# Minibinder mutations against a NusG-like protein

The target was a NusG-like N-terminal domain-containing protein from Pseudomonadota.

Target sequence: MSQTDPWLVLRTRSHQENTVELCLRQKQIIAYLPRHQVPRRRANGPRTFVQMPLFPGYIFVQPRMDQFEHMRYIRGSCGLILSGDKPAVMPERDLEAVQILVSSRTDLTVNPRLMPGERVEVVAGPFMGIQGELIRIKNEDRLVINAPLLSSSVSVEVDVDDVTSLEPRKVYSAVKPVSYQGIPA

Starting binder: GPLEDVETLRVRVEVFDRRIDGEDYDLFRLTINIRLSSGRRRRLRHNVWLPASFTLATHFILIEMSVRQHLLGNGYEAELGLPFTYVDPDDDDQ

Folding the sequences together gives this model.
């Protein structure tokens, strides 16, 4: 194990990120709460910006191993993200790369459902069965795909819900755990 | 408006390879099925792009974070803790 403790992720209640960060600092636990500037949502007055948590409800933390159980009881905390029964560990190299990506992009986690250039299949609607290449995303509900027709190709507009990507490499699933109703308060 | 509480949550993650500006990325296509405390059901879709060089743990951490963000953006409140498991495509509904 390195001389530094691992980076973990602490879940927080909504709007409690700053409170948790302050509490962690007071307990001398290293914490990183990434923020970004968001334009104020007012129509009148001068243009202003506010600092908002980049990942609402989460803060990166570097507690000592003897502090892991305590993390759930910090004011505003909902406990650590787990992998199985143990805290999920983010290597420092990955966290550093996240910081770089955030500085070069405003929305690490927001992308179109599909990407231009992606191979797709139409699975419903009047163009059902057509396979082709996504050319562009017209809007939230409509895609334009390029599909072969005879010896040429044609652009067709289809509903996003009628299209699927061909052959994912892997599939994962998760189900929110059942509430701990069997554990007395 | 007030946030609606999520009672149950199921997330399906499909992974695709992508190459952007000479770098390898994984595209994670999320299908998020929720049942609200009111009994109403909703299906949300969301994509996440992450470097293929990240560890699986880093991928799942960032995916959970993106699910939380997406739920909040749609007016839903949920306490998460997503134990992702691999789904064998040969065993999936076939």
């Amino acid at each position: 194990m390195s001389q530094t403790d691992p980076w973990l992720v602490l879940r927080t209640r909504s709007h409690q990120e700053n409170t948790v960060e302050l509490c962690l600092r007071q307990k001398q636990i290293i914490a990183y709460l990434p923020r970004h500037q968001v334009p104020r949502r007012r129509a009148n007055g001068p243009r202003t910006f506010v600092q908002m948590p980049l990942f609402p409800g989460y803060i990166f933390v570097q507690p000592r191993m003897d502090q892991f159980e305590h993390m759930r009881y910090i004011r505003g905390s909902c406990g650590l993200i787990l992998s199985g029964d143990k805290p999920a560990v983010m290597p420092e190299r990955d966290l550093e790369a996240v910081q770089i990506l955030v500085s070069s992009r405003t929305d690490l986690t927001v992308n179109p459902r599909l990407m231009p250039g992606e191979r797709v299949e139409v699975v419903a609607g009047p163009f059902m069965g057509i396979q082709g290449e996504l050319i562009r995303i017209k809007n939230e509900d409509r895609l334009v795909i390029n599909a072969p027709l005879l010896s040429s190709s044609v652009s067709v507009e289809v509903d996003v819900d009628d299209v699927t990507s061909l052959e994912p490499r892997k599939v994962y699933s998760a189900v929110k755990p059942v509430s701990y109703q069997g554990i007395p308060a | 408006g007030p946030l609606e509480d999520v009672e149950t949550l199921r997330v399906r993650v499909e992974v695709f390879d992508r190459r952007i500006d000479g770098e390898d990325y994984d595209l994670f296509r999320l299908t998020i099925n929720i049942r609200l405390s009111s009994g109403r059901r909703r299906r949300l879709r969301h994509n996440v792009w992450l470097p293929a060089s990240f560890t699986l743990a880093t991928h799942f951490i960032l995916i959970e974070m993106s699910v939380r963000q997406h739920l909040l953006g749609n007016g839903y409140e949920a306490e998460l803790g997503l134990p992702f498991t691999y789904v064998d495509p040969d065993d999936d509904d076939q």

All structures and binding outcomes here were predicted by modelling, not measured.

## Round 1: W49→T

W49→T, in binder strand 3, outperformed the start in silico and became the incumbent. The tryptophan had rested against target N111 and M115, whereas threonine made no lasting contact. A small, β-branched residue may suit this strand better, though the contacts alone did not explain the gain.

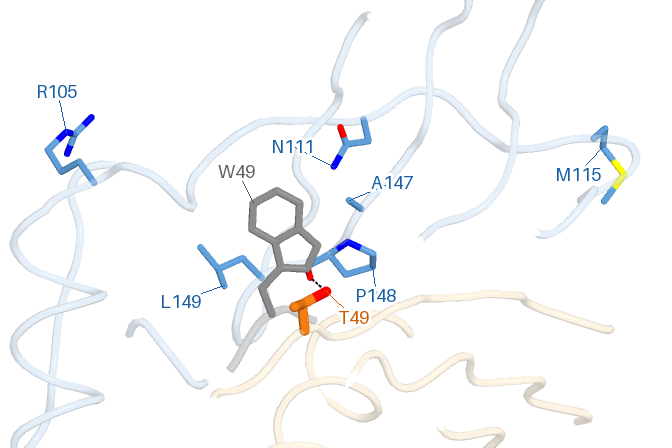
W49→T near target N111 and M115, with the old side chain gray, the new one orange and target residues blue. Dashes in these pictures mark polar contacts in a single prediction; the discussion ignores those that don't recur across predictions.

## Round 2: R45→Q

Also in strand 3, R45→Q ranked far lower than the incumbent and was dropped. The arginine had only grazed target R113, yet with glutamine the binder could not be placed reliably. So faint a contact did not explain the loss; R45 may instead support the binder's fold or charge balance.

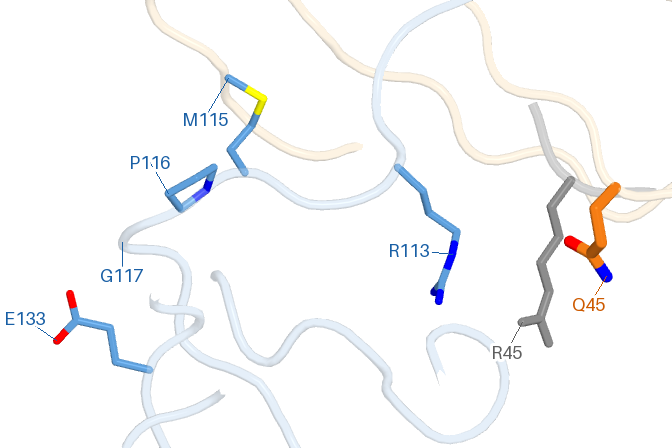
R45→Q near target R113, M115 and E133.

## Round 3: T8→I and Y86→E

Together, T8→I in strand 1 and Y86→E in a loop ranked higher, and both were carried forward. Binder T8 had lain against target P177, while isoleucine just brushed target K176. At binder position 86, glutamate kept tyrosine's contact with target Y172 but lost target K170.

The binder shifted, and its E7 formed a salt bridge with target K176. That charge pairing may have helped, but neither mutation could be credited alone.

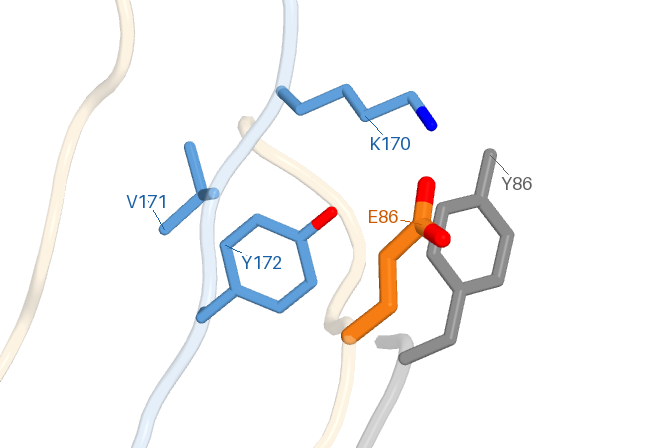
Y86→E beside target K170, V171 and Y172.

## Round 4: Q69→M and T85→V

Q69→M in helix 1, paired with the loop mutation T85→V, underperformed in silico and was set aside. Methionine settled against target F55, where glutamine had skimmed target L54 and P56. Valine preserved threonine's backbone hydrogen bond to target S173.

Nearby, binder R68 traded hydrogen bonds to the backbone of target T12 and G57 for bonding to target P56. The added hydrophobic contact brought no net benefit, and the responsible mutation remained unclear.

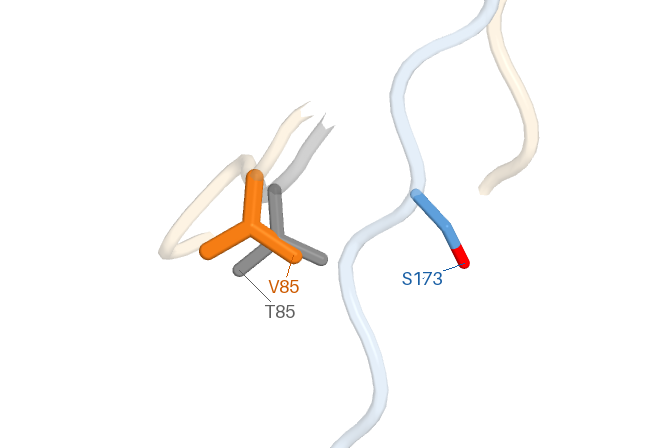
T85→V beside target S173.

## Round 5: R10→Q and V11→M

The strand 1 mutations R10→Q and V11→M ranked about level with the incumbent, which stayed. Glutamine retained arginine's packing against target V175 and added a hydrogen bond to target S173. Methionine, like valine, paired with target A174 through its backbone. Such pairing needs no particular side chain, which may explain the tolerance.

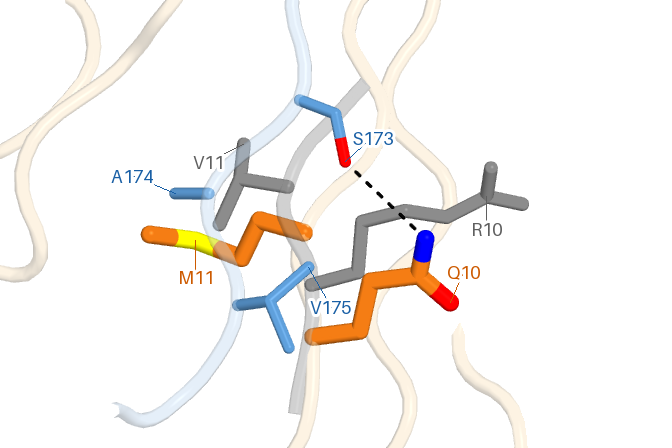
R10→Q and V11→M along target S173, A174 and V175.

## Round 6: E64→D and S66→A

With E64→D and S66→A in helix 1, the design ranked far lower and was discarded. Binder E64 had formed a salt bridge with target R11, hydrogen-bonded to target Y58 and packed against target Y58 and I81. Aspartate, equally charged but a methylene shorter, scarcely reached Y58.

Neither serine nor alanine at binder position 66 contacted the target consistently. Lost reach at position 64 was therefore the likelier cause, although it was not tested alone.

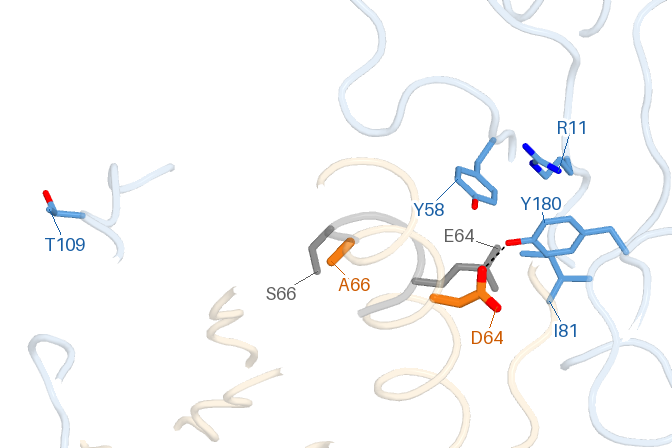
E64→D and S66→A with target R11, Y58, I81 and T109.

## Round 7: F60→W and E64→Y

Another helix 1 pair, F60→W and E64→Y, underperformed heavily in silico and was rejected. In the incumbent, binder F60 leaned on target Y172, and binder E64 engaged target R11, Y58 and I81. The variant gave no trustworthy binding arrangement. Larger rings may have crowded the interface, and tyrosine lacks the charge for a salt bridge, but these effects could not be separated.

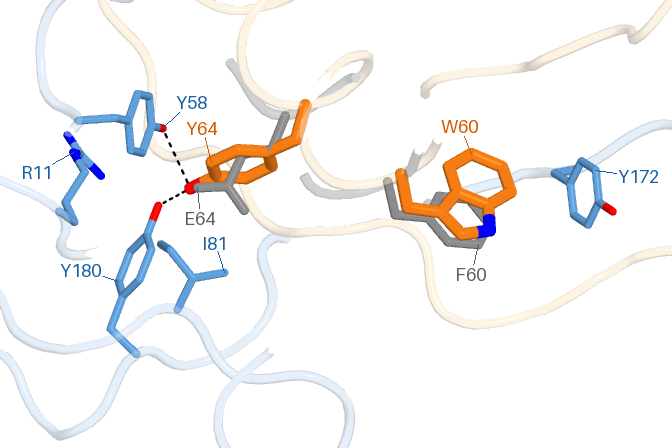
F60→W and E64→Y among target R11, Y58, I81 and Y172.

## Round 8: L80→M

The loop mutation L80→M left the ranking essentially unchanged and was not kept. Both side chains lightly touched target R11 and Y58, and methionine also grazed target K176. Elsewhere, binder E79 gained a backbone hydrogen bond to that lysine as binder E7 lost its salt bridge to it, so the changes may have balanced out.

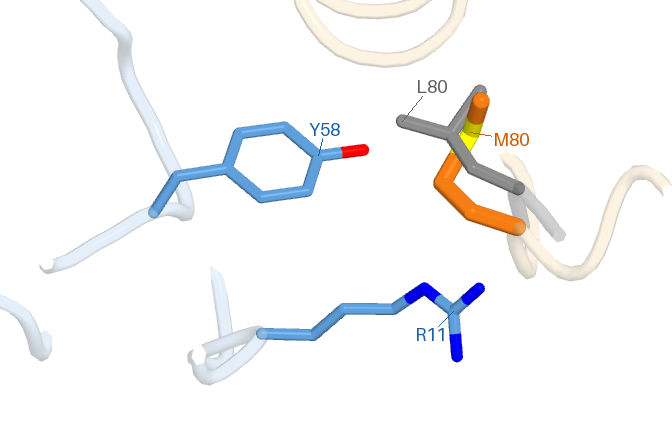
L80→M near target R11 and Y58.

## Round 9: E14→S and R29→Q

Combining E14→S in strand 1 with R29→Q in strand 2 produced a near tie, and the incumbent remained. Serine kept glutamate's contact with target P168 but lost target V171. Glutamine still hydrogen-bonded to target T164, without arginine's bond to the backbone of target S165. Binder R18 picked up a bond to S165, perhaps compensating.

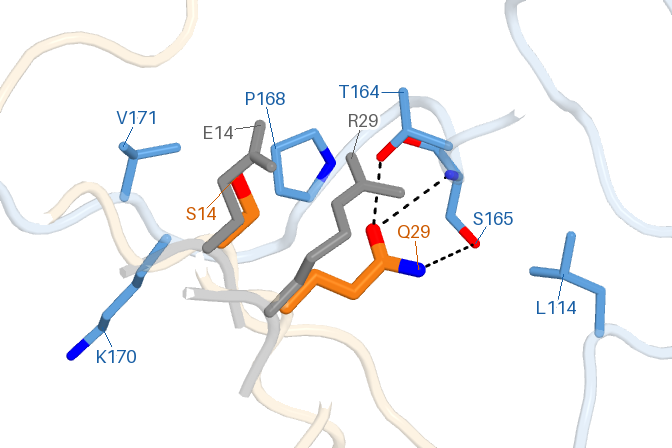
E14→S and R29→Q with target T164, S165, P168 and V171.

## Round 10: R68→K and L80→M

R68→K in helix 1, joined by L80→M in the loop, outperformed the incumbent in silico, and both were adopted. Arginine had hydrogen-bonded to target S14 and the backbone of target T12 and G57; lysine retained only the packing against target Y58. Binder position 80 stayed in glancing contact with target R11 and Y58.

Since L80→M alone had been neutral, the gain probably came from lysine, by itself or in combination. The contacts did not show why shedding hydrogen bonds would help.

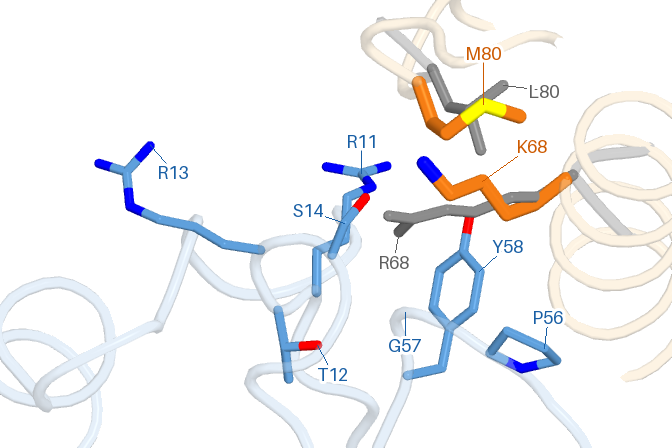
R68→K and L80→M near target R11, T12, S14, G57 and Y58.

## Round 11: I61→A and K68→E

A far lower rank followed I61→A and K68→E in helix 1, so neither was retained. Binder I61 had nestled among target V9, I81, A88 and M90, and binder K68 had lain against target Y58. The variant had no dependable placement. Alanine probably left the hydrophobic patch underfilled, although the charge reversal at position 68 could also have contributed.

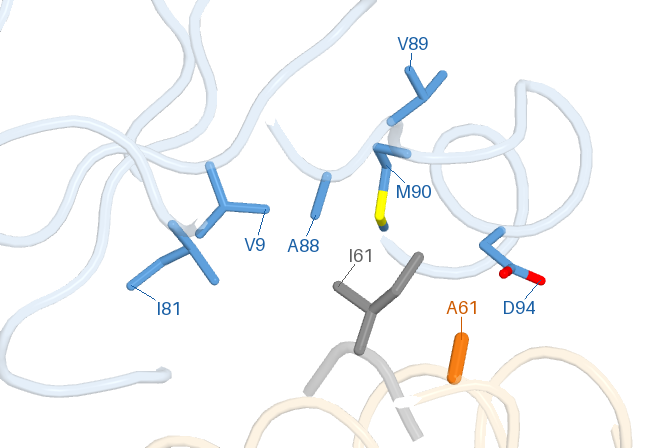
I61→A amid target V9, I81, A88 and M90.

## Round 12: L9→Y and R29→T

L9→Y in strand 1 and R29→T in strand 2 ranked on a par with the incumbent and were not adopted. Tyrosine maintained leucine's backbone pairing with target K176. Threonine gave up arginine's hydrogen bonds to target T164 and S165. Taken with round 9, this suggested that those bonds were dispensable.

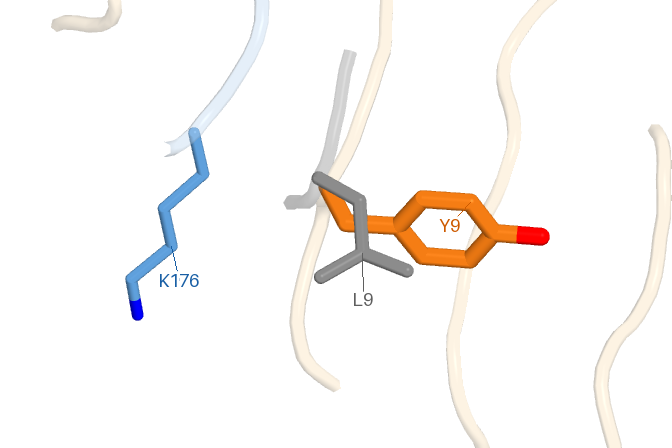
L9→Y beside target K176.

## Round 13: L62→V and P83→L

L62→V in helix 1 with P83→L in a loop made no appreciable difference to the rank, leaving the incumbent in place. Binder position 62 switched its packing from target M90 to V98. Where proline had made only faint contacts, binder L83 paired with the backbone of target V175 and rested on target P177. Leucine has the backbone NH that proline lacks, but the new contacts yielded no net gain.

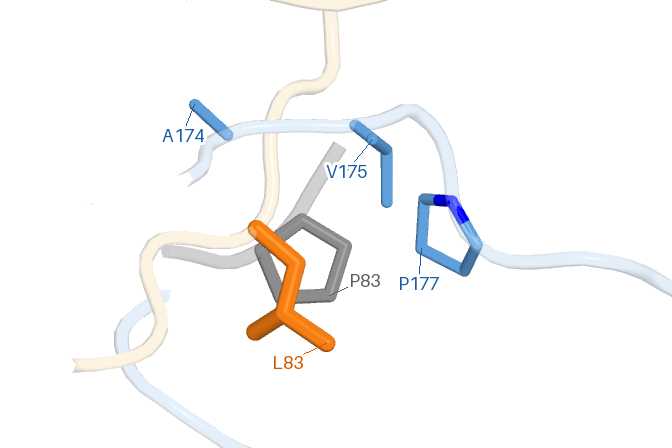
P83→L near target A174, V175 and P177.

## Round 14: L62→V and M80→Q

Paired instead with the loop mutation M80→Q, L62→V ranked lower, and the variant was dropped. Valine again met target V98 in place of M90. Glutamine stayed marginally in touch with target R11 but lost methionine's light contact with target Y58.

Leucine and methionine had been interchangeable at binder position 80, so glutamine's polarity may have been the cost. Alternatively, P83→L may have masked a penalty from valine in round 13.

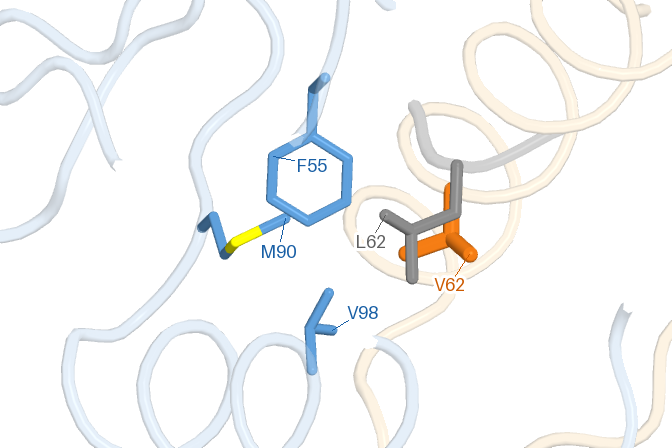
L62→V with target F55, M90 and V98.

## Round 15: Q69→Y and F84→L

Q69→Y in helix 1 and F84→L in a loop underperformed in silico, and the incumbent held. Tyrosine lay against target P56, whereas glutamine had only brushed target L54. Leucine kept phenylalanine's contact with target A174 and added target Y172 and S173.

These added contacts did not explain the decline. Both variants with a more hydrophobic residue at binder position 69 ranked lower, but each carried another mutation.

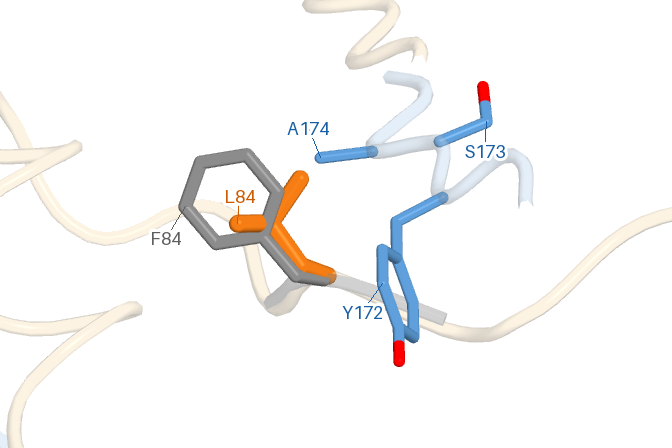
F84→L beside target Y172, S173 and A174.

## The design with T8→I, W49→T, R68→K, L80→M and Y86→E

The incumbent from round 10 was the best overall. It ranked far higher than the start, and its interface was predicted with confidence. In this model, binder T49 hydrogen-bonded to the backbone of target V110.

Final binder: GPLEDVEILRVRVEVFDRRIDGEDYDLFRLTINIRLSSGRRRRLRHNVTLPASFTLATHFILIEMSVKQHLLGNGYEAEMGLPFTEVDPDDDDQ

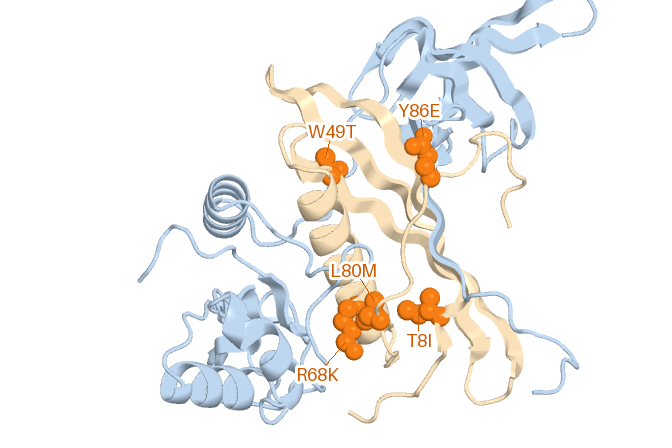
The final complex, with the target pale blue, the binder pale orange and side chains that differ from the start as orange spheres.

## What this target wants from a binder

The predictions favored a binder that paired backbones with the target's R169–K176 strand, through binder L9, V11, V13, V15, T85 and V87. Several strand 1 side chains could vary, while acidic binder E7, D17 and D26 complemented target K176 and R169.

On helix 1, the favored design set hydrophobic I61, L62 and M65 against the target surface around V9, F55, I81 and M90, with a long acidic side chain at position 64 reaching target R11 and Y58. Binder T55 and T58 hydrogen-bonded to target D94, and binder F54 covered target A97 and V98, though these were never varied.

The rankings also favored binder threonine over tryptophan at 49, lysine at 68 alongside methionine at 80, and I8 together with E86. They argued against R45→Q and, less certainly because the mutations came in pairs, against shrinking I61, shortening or neutralizing E64, enlarging F60, or making position 68 acidic, 69 hydrophobic or 80 polar. Extra contacts alone were a poor guide to better predicted binding.